Side-chain replacements in a minibinder against a Clostridiaceae acetolactate synthase small subunit

This site poses a mixed chemical problem: a binder must satisfy the backbone hydrogen bonds of an exposed strand, cover an adjacent nonpolar helix face and accommodate the charges around both. The target was the acetolactate synthase small subunit from Clostridiaceae, and the binder was a 72-residue miniprotein.

Target sequence: MSRTLLAFVNNEPEVLMRVTGLLRRKGLDIKHISMGESKTPAVAYLVTTLTGENQDINQAIHQMNKLIDVYRVDEIAYGFNAEQFWALADENLTAMGPM

Starting binder sequence: NNLAAVFAKTPNGNYFFEISDDLDKEEAKKIAEETGQPEKYERLQEALEKSADLSPSDRITAIVELFVRLYQ

A model of the two together, with the target as the first chain:
């Protein structure tokens, strides 16, 4: 079964490459990956749907959280669209304490 | 092998990039044309075609690398 992650990251396309590389080094299969600017211009959202061993996905979440350019990683329901994503990202970003 | 990719900008100049195996290719092309990104869409589609012999995840990796270069 697949798992879907929502990450809030620096709005730099190179972060997408770092995340993708990390996921592949863990042997995870990427079914979907997307990135877009949030309503806060310095912040982007990154959504990815992964298949693989749960242990490897859990480790990837921990490693993603350690990246300097990644502020937060949440697990979300499959099928999220970009409009819902922007609304959720703004709400979550506002509610977060210091990164 | 049904991967498709889109790169779009909203009227406010925000951007969105997506690659997956369940994107509608015709809709992705329409979005690129409506947002003024048809050249970038075509380059992404060419890269997808050239990488057809790779695994789906390796194709995604290659397209992400191309997106990073095109974002400039």
């Amino acid at each position: 079964m697949s798992r879907t992650l929502l990450a809030f990251v620096n709005n730099e396309p190179e972060v997408l490459m770092r995340v993708t590389g990390l996921l592949r080094r863990k042997g995870l299969d990427i079914k979907h990956i997307s990135m877009g600017e949030s309503k806060t211009p310095a912040v982007a959202y990154l959504v990815t749907t992964l298949t693989g061993e749960n242990q490897d996905i859990n480790q990837a979440i921990h490693q993603m959280n350690k990246l300097i350019d990644v502020y937060r990683v949440d697990e979300i329901a499959y099928g999220f669209n970009a409009e819902q994503f922007w609304a959720l990202a703004d709400e979550n970003l506002t509610a977060m304490g210091p990164m | 092998n049904n991967l498709a990719a889109v790169f779009a900008k909203t009227p406010n100049g925000n951007y969105f990039f997506e690659i997956s195996d369940d994107l509608d290719k015709e809709e992705a092309k329409k979005i690129a044309e409506e947002t003024g990104q048809p050249e970038k869409y075509e380059r992404l589609q060419e890269a997808l075609e050239k990488s057809a012999d790779l695994s789906p995840s390796d194709r995604i990796t290659a397209i992400v690398e191309l997106f990073v270069r095109l974002y400039q």

All structures and effects described here were computed from predicted complexes, not measured. Initially, the binder's second strand (residues 14–20) paired with the target strand around I33–E37, while its third helix (including residues 56–71) lay against target P13–R24. Each trial modified the parent sequence, the best design up to that point. Replaced residues belong to the binder and their contact partners to the target.

Trial 1. Y15->W replaced a strand tyrosine that lay on target G36 and E37 and hydrogen-bonded to N11. Predicted affinity was essentially unchanged, and the parent sequence was kept. The larger ring reached P13 and M35 and added a hydrogen bond to E37, without evident benefit.

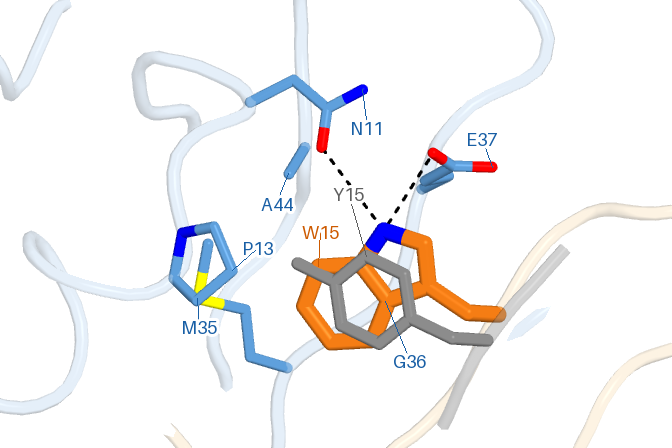
Y15->W near target N11, P13, M35 and E37, with the old side chain gray, the new one orange and target residues blue. In every panel, a dashed line is a polar contact in that particular model; the description keeps to bonds found in a majority of the models.

Trial 2. F16->I removed a strand aromatic touching target S34 and A82. The modelled interaction got weaker. Isoleucine met W86 instead, and binder Y15 lost its hydrogen bond to N11; a short, branched side chain may fit poorly here.

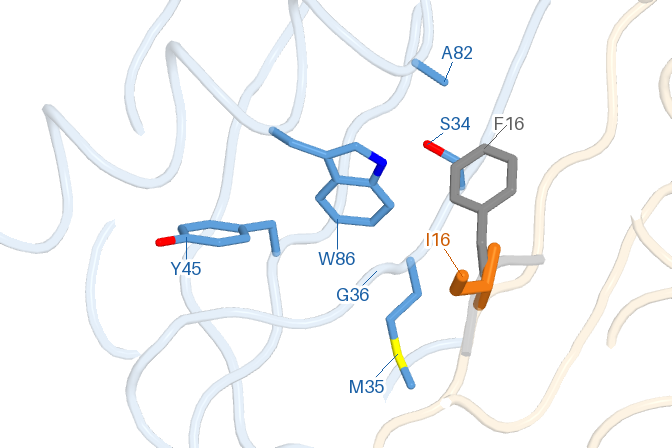
F16->I near target S34, A82 and W86.

Trial 3. D58->E/V64->E/Y71->R altered helix residues that, respectively, formed a salt bridge with target R24, covered L16 and M17, and touched P13. The modelled interface deteriorated sharply. Binder E64 took over the salt bridge, and R71 hydrogen-bonded to N11. Placing a carboxylate against nonpolar L16 and M17 plausibly outweighed these contacts.

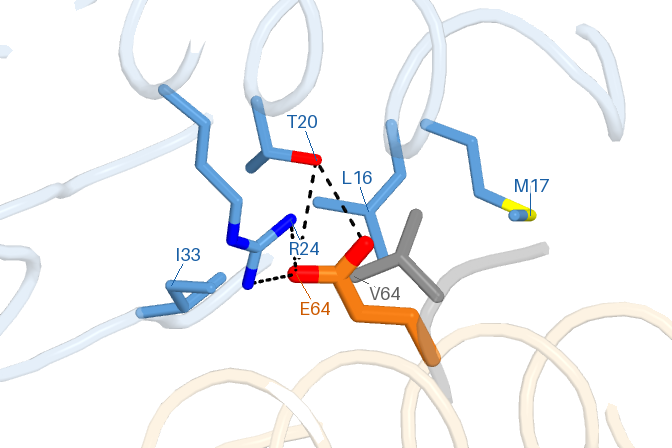
V64->E near target L16, M17, T20 and R24.

Trial 4. E18->D/F67->D/Y71->H changed a strand glutamate hydrogen-bonded to target H32 and two helix aromatics on P13, with F67 also touching L16. Predicted affinity decreased greatly, and the binder could not be placed reliably. Exchanging nonpolar cover for charge may have contributed.

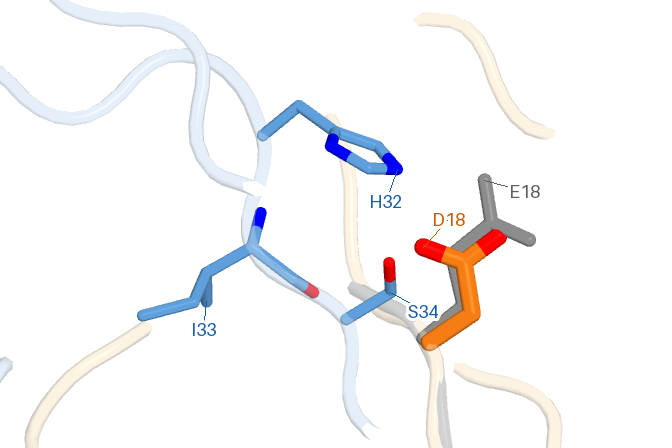
E18->D near target H32, I33 and S34, with the variant superimposed on the earlier pose.

Trial 5. F17->I/E18->M/S57->F replaced strand residues touching target L16 (F17) and H32 and S34 (E18), plus a helix serine beside R24. The modelled interaction stayed about as strong, and none was retained. Binder I17 kept the backbone bond to M35 but lost L16, while M18 reached F85 and W86, and F57 reached T20, L23 and L28. Gains and losses may have cancelled.

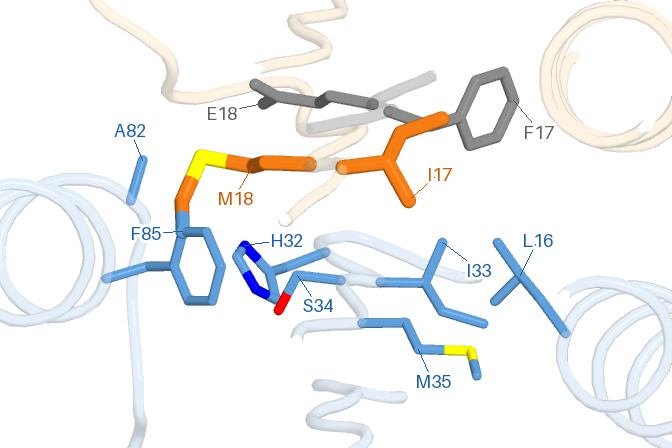
E18->M/F17->I near target L16, H32, M35 and F85.

Trial 6. F17->P/F67->Y/Q72->R affected the strand residue paired with target M35, a helix ring on P13 and L16, and the terminal residue grazing E14. The modelled interaction became much weaker, with no dependable binding geometry. Proline lacks an amide hydrogen and may have broken the strand pairing.

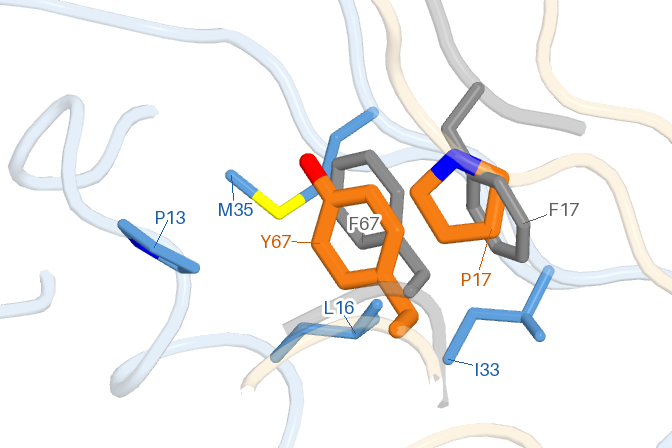
F17->P/F67->Y near target P13, L16 and M35.

Trial 7. N14->Q/E65->N/Y71->S changed a strand residue against target E37 and W86 and helix residues on M17 and P13. Predicted affinity hardly moved, so the parent sequence stood. Binder Q14 bonded to the S38 backbone, and both smaller helix residues kept their partners, suggesting that position 71 did not require a ring.

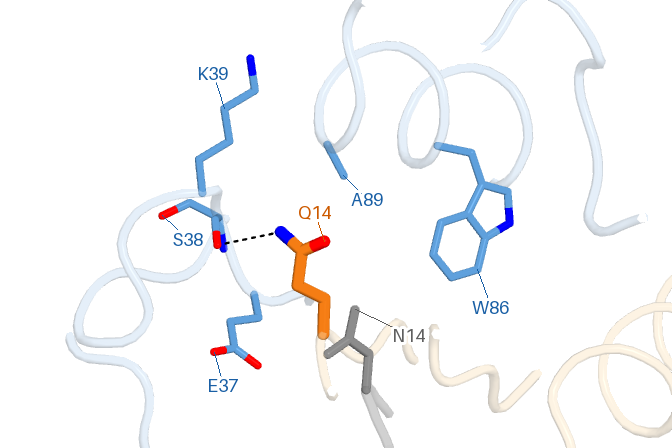
N14->Q near target E37, S38 and W86.

Trial 8. Y15->W/F16->R/D21->E replaced the strand aromatics on target G36 and E37 (Y15) and S34 and A82 (F16), and a loop residue just reaching K31. The modelled interface held level, and the set was not adopted. Binder W15 again reached P13 and M35, E21 paired with the K31 backbone, and R16 met W86. Isoleucine had made that same shift, so it alone did not explain trial 2.

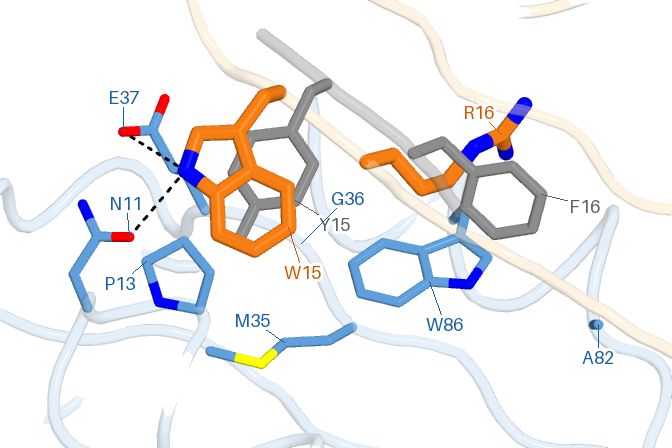
Y15->W/F16->R near target M35, E37 and W86.

Trial 9. N14->K/F17->H/I19->W altered strand residues contacting target E37, L16 and I33, respectively. A large decrease in predicted affinity followed, leaving the binder's position uncertain. Polarity at 17 or bulk at 19 could have disturbed the paired strands.

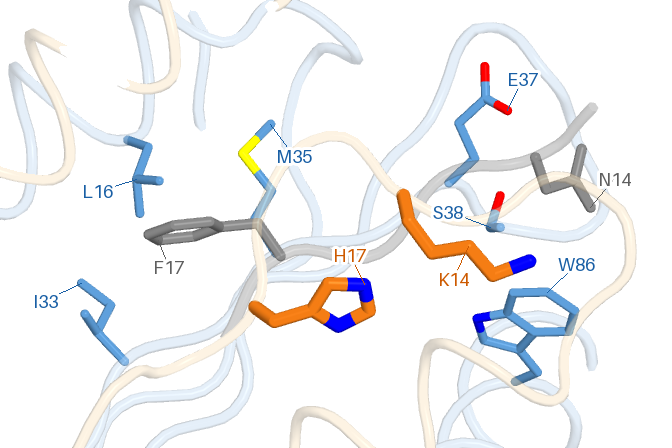
N14->K/F17->H near target L16, M35 and E37, with the variant superimposed on the earlier pose.

Trial 10. F17->R changed only the residue that touched target L16 and paired with M35. The modelled interface deteriorated severely, and no reliable arrangement emerged. These nonpolar surroundings probably could not accommodate a charge.

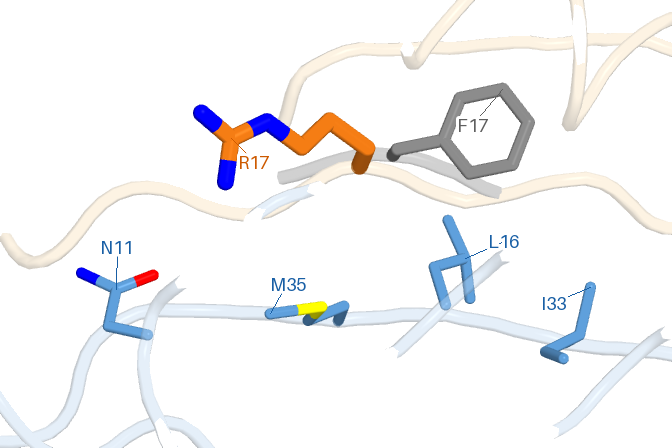
F17->R near target L16, I33 and M35.

Trial 11. Y15->W/P56->R/Y71->M replaced the tyrosines on target E37 and P13 and a helix proline without a consistent partner. Predicted affinity increased, and this became the parent sequence. Binder R56 hydrogen-bonded to the I30 and K31 backbone, W15 gained M35 and a bond to E37, and M71 stayed on P13. Because Y15->W alone had been neutral, R56 was a plausible contributor, though it was not tested separately.

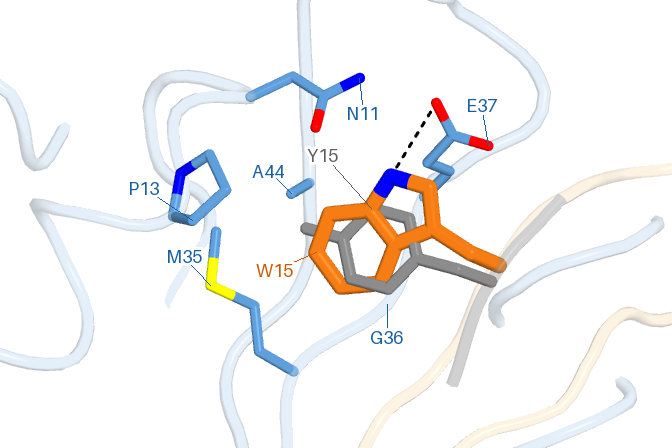
Y15->W near target M35, G36 and E37.

Trial 12. N14->D/F17->A/E18->Q changed strand residues on target E37, L16 and H32, respectively. The modelled interaction got far weaker. Binder D14 sat near the like-charged E37, A17 no longer reached L16, and Q18 lost the H32 hydrogen bond. Repulsion and lost nonpolar bulk were both credible causes.

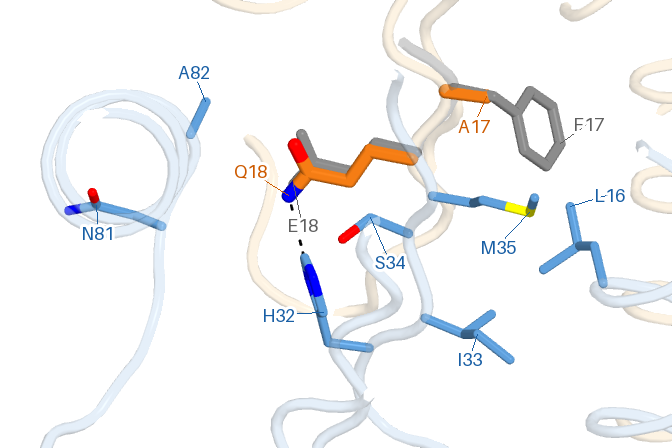
E18->Q/F17->A near target L16, H32 and S34.

Trial 13. F16->Y/R56->Y/V68->A replaced a ring now resting on target W86, the arginine bonded to I30 and K31, and a helix valine on P13, E14 and M17. Predicted affinity decreased steeply. Although binder Y16 added S34 and F85, Y56 lost the I30 bond and A68 lost E14, which may have loosened the helix at both ends.

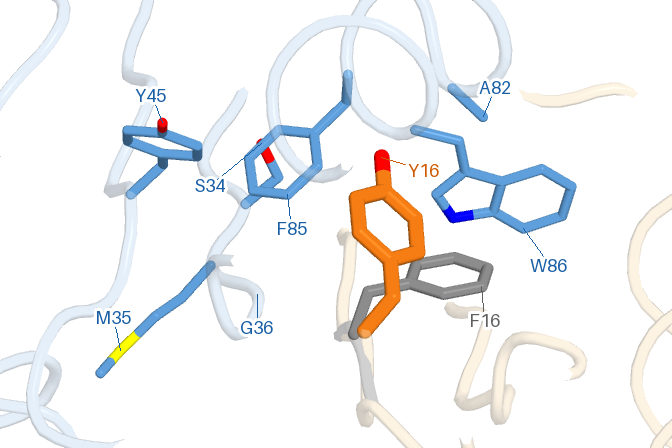
F16->Y near target S34, F85 and W86.

Trial 14. E18->D/D21->S/V64->I altered the glutamate bonded to target H32, the loop residue skimming K31 and the valine on L16 and M17. The modelled interface deteriorated. Binder D18 kept the H32 bond and I64 added T20, while S57 lost a hydrogen bond to R24. These small shifts offered no clear explanation.

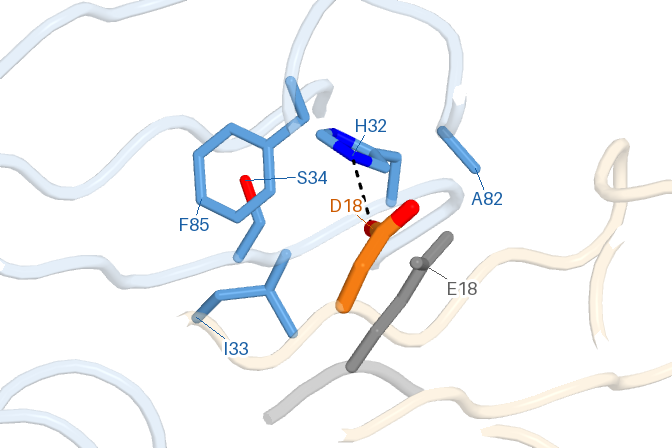
E18->D near target H32, S34 and F85.

Trial 15. T10->R/N14->A/S57->Q changed a first-strand threonine on target W86 and D90, the asparagine on E37 and the serine bonded to R24. Predicted affinity remained similar, and nothing was carried forward. Binder R10 formed a salt bridge with D90 and Q57 bonded to D29, perhaps offsetting the near loss of contact at A14.

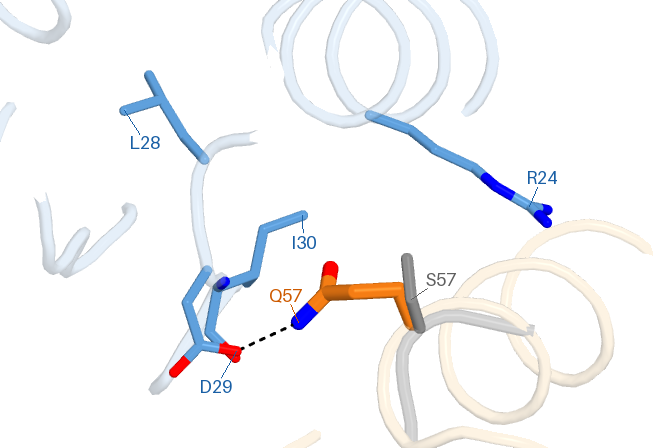
S57->Q near target R24, D29 and I30.

Trial 16. T10->Y/W15->R/T61->N replaced the threonine on target W86 and D90, the tryptophan across M35–E37 and a helix threonine bonded to R24. The modelled interaction weakened. Binder Y10 found no stable partner, N61 merely touched R24, and R15 moved to E83 and W86. The loss of backbone pairing with target E37 was a likely cost.

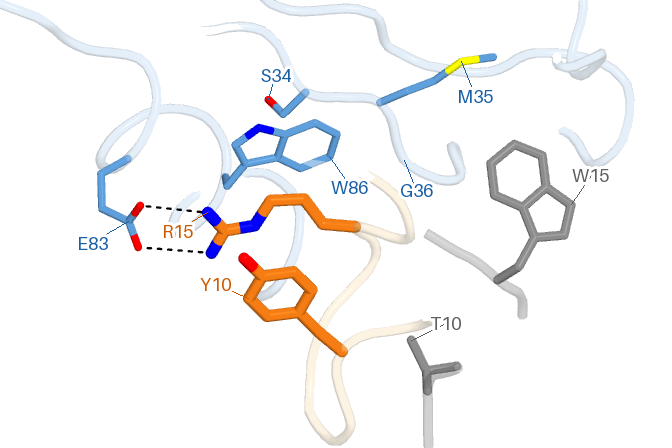
W15->R/T10->Y near target M35, E83 and W86, with the old binder superimposed on the new pose.

Trial 17. R56->N/D58->Q/E65->I removed three helix charges, from residues contacting the target I30 and K31 backbone, R24 and M17, respectively. Predicted affinity decreased. Binder I65 still touched M17, but the bonds from position 56 and the R24 salt bridge disappeared, suggesting that these polar contacts helped anchor the helix.

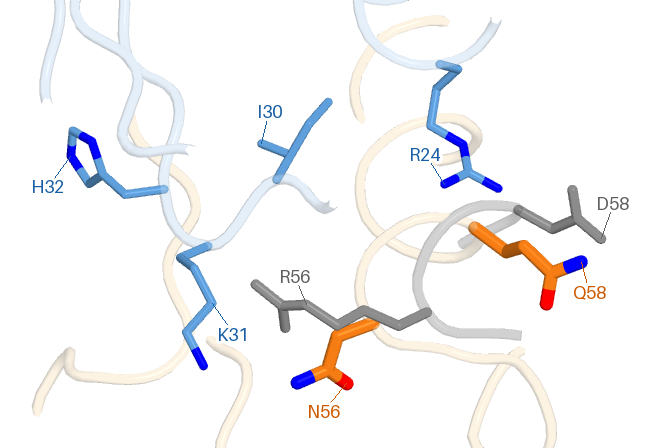
R56->N/D58->Q near target R24, I30 and K31.

Trial 18. N14->R exchanged the strand asparagine lying against target E37. The modelled interaction got stronger, and the replacement entered the parent sequence. Arginine kept E37, reached K39, bonded to the S38 backbone and formed a salt bridge with D90. Its length and charge probably suited this acidic neighbourhood, since glutamine had made the S38 bond in trial 7 without a net gain.

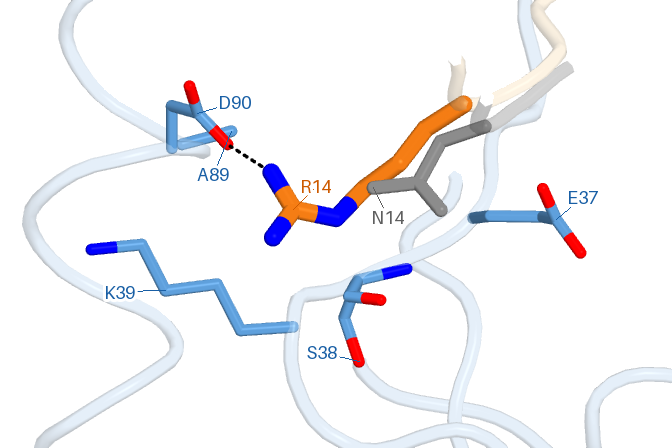
N14->R near target E37, S38, K39 and D90.

Trial 19. F16->R/F17->L/S57->T replaced the strand rings on target W86 and L16 and the serine bonded to R24. The modelled interface improved, and all three were retained. Binder R16 stayed on W86, L17 kept the M35 pairing without touching L16, and T57 bonded to the L28 backbone. Binder T10 and R14 also gained hydrogen bonds to target D90, so the benefit may have come from a collective adjustment in fit.

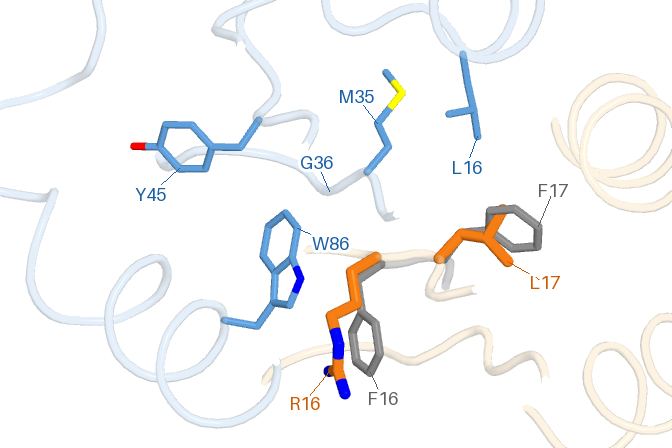
F17->L/F16->R near target L16, M35 and W86.

The best design came from trial 19 and carried N14->R/Y15->W/F16->R/F17->L/P56->R/S57->T/Y71->M. Its predicted affinity was far higher than at the start, and its interface was modelled with confidence.

Final binder sequence: NNLAAVFAKTPNGRWRLEISDDLDKEEAKKIAEETGQPEKYERLQEALEKSADLSRTDRITAIVELFVRLMQ

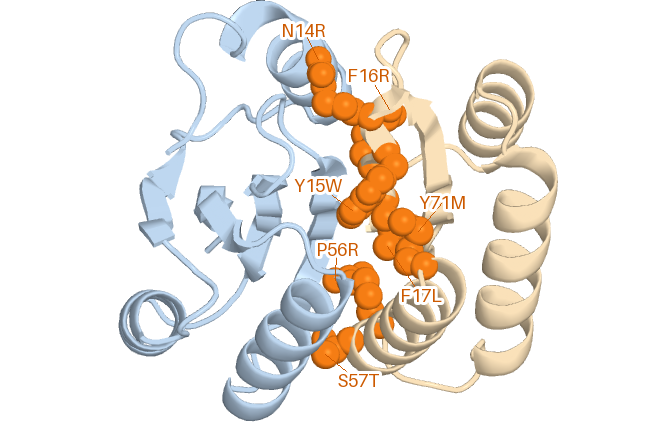
The final complex, with the target pale blue, the binder pale orange and side chains that differ from the start as orange spheres.

The predictions favored a binder strand whose positions 15, 17, 19 and 21 paired with the backbone of target E37, M35, I33 and K31. They favored an aromatic at 15, a sizeable nonpolar residue at 17 (phenylalanine, isoleucine or leucine), and phenylalanine or arginine at 16, beside target W86. Arginine at 14, reaching target D90, was the only gain traced to a single replacement. On the binder helix, they favored nonpolar residues at 64, 67 and 68 over target P13, L16 and M17, with R56 beside target D29 and I30 and D58 opposite target R24; position 71 was more permissive. They argued most directly against arginine at 17 and isoleucine at 16. Combined replacements also cautioned against proline, histidine or alanine at 17, and against acidic residues at 14, 64 or 67.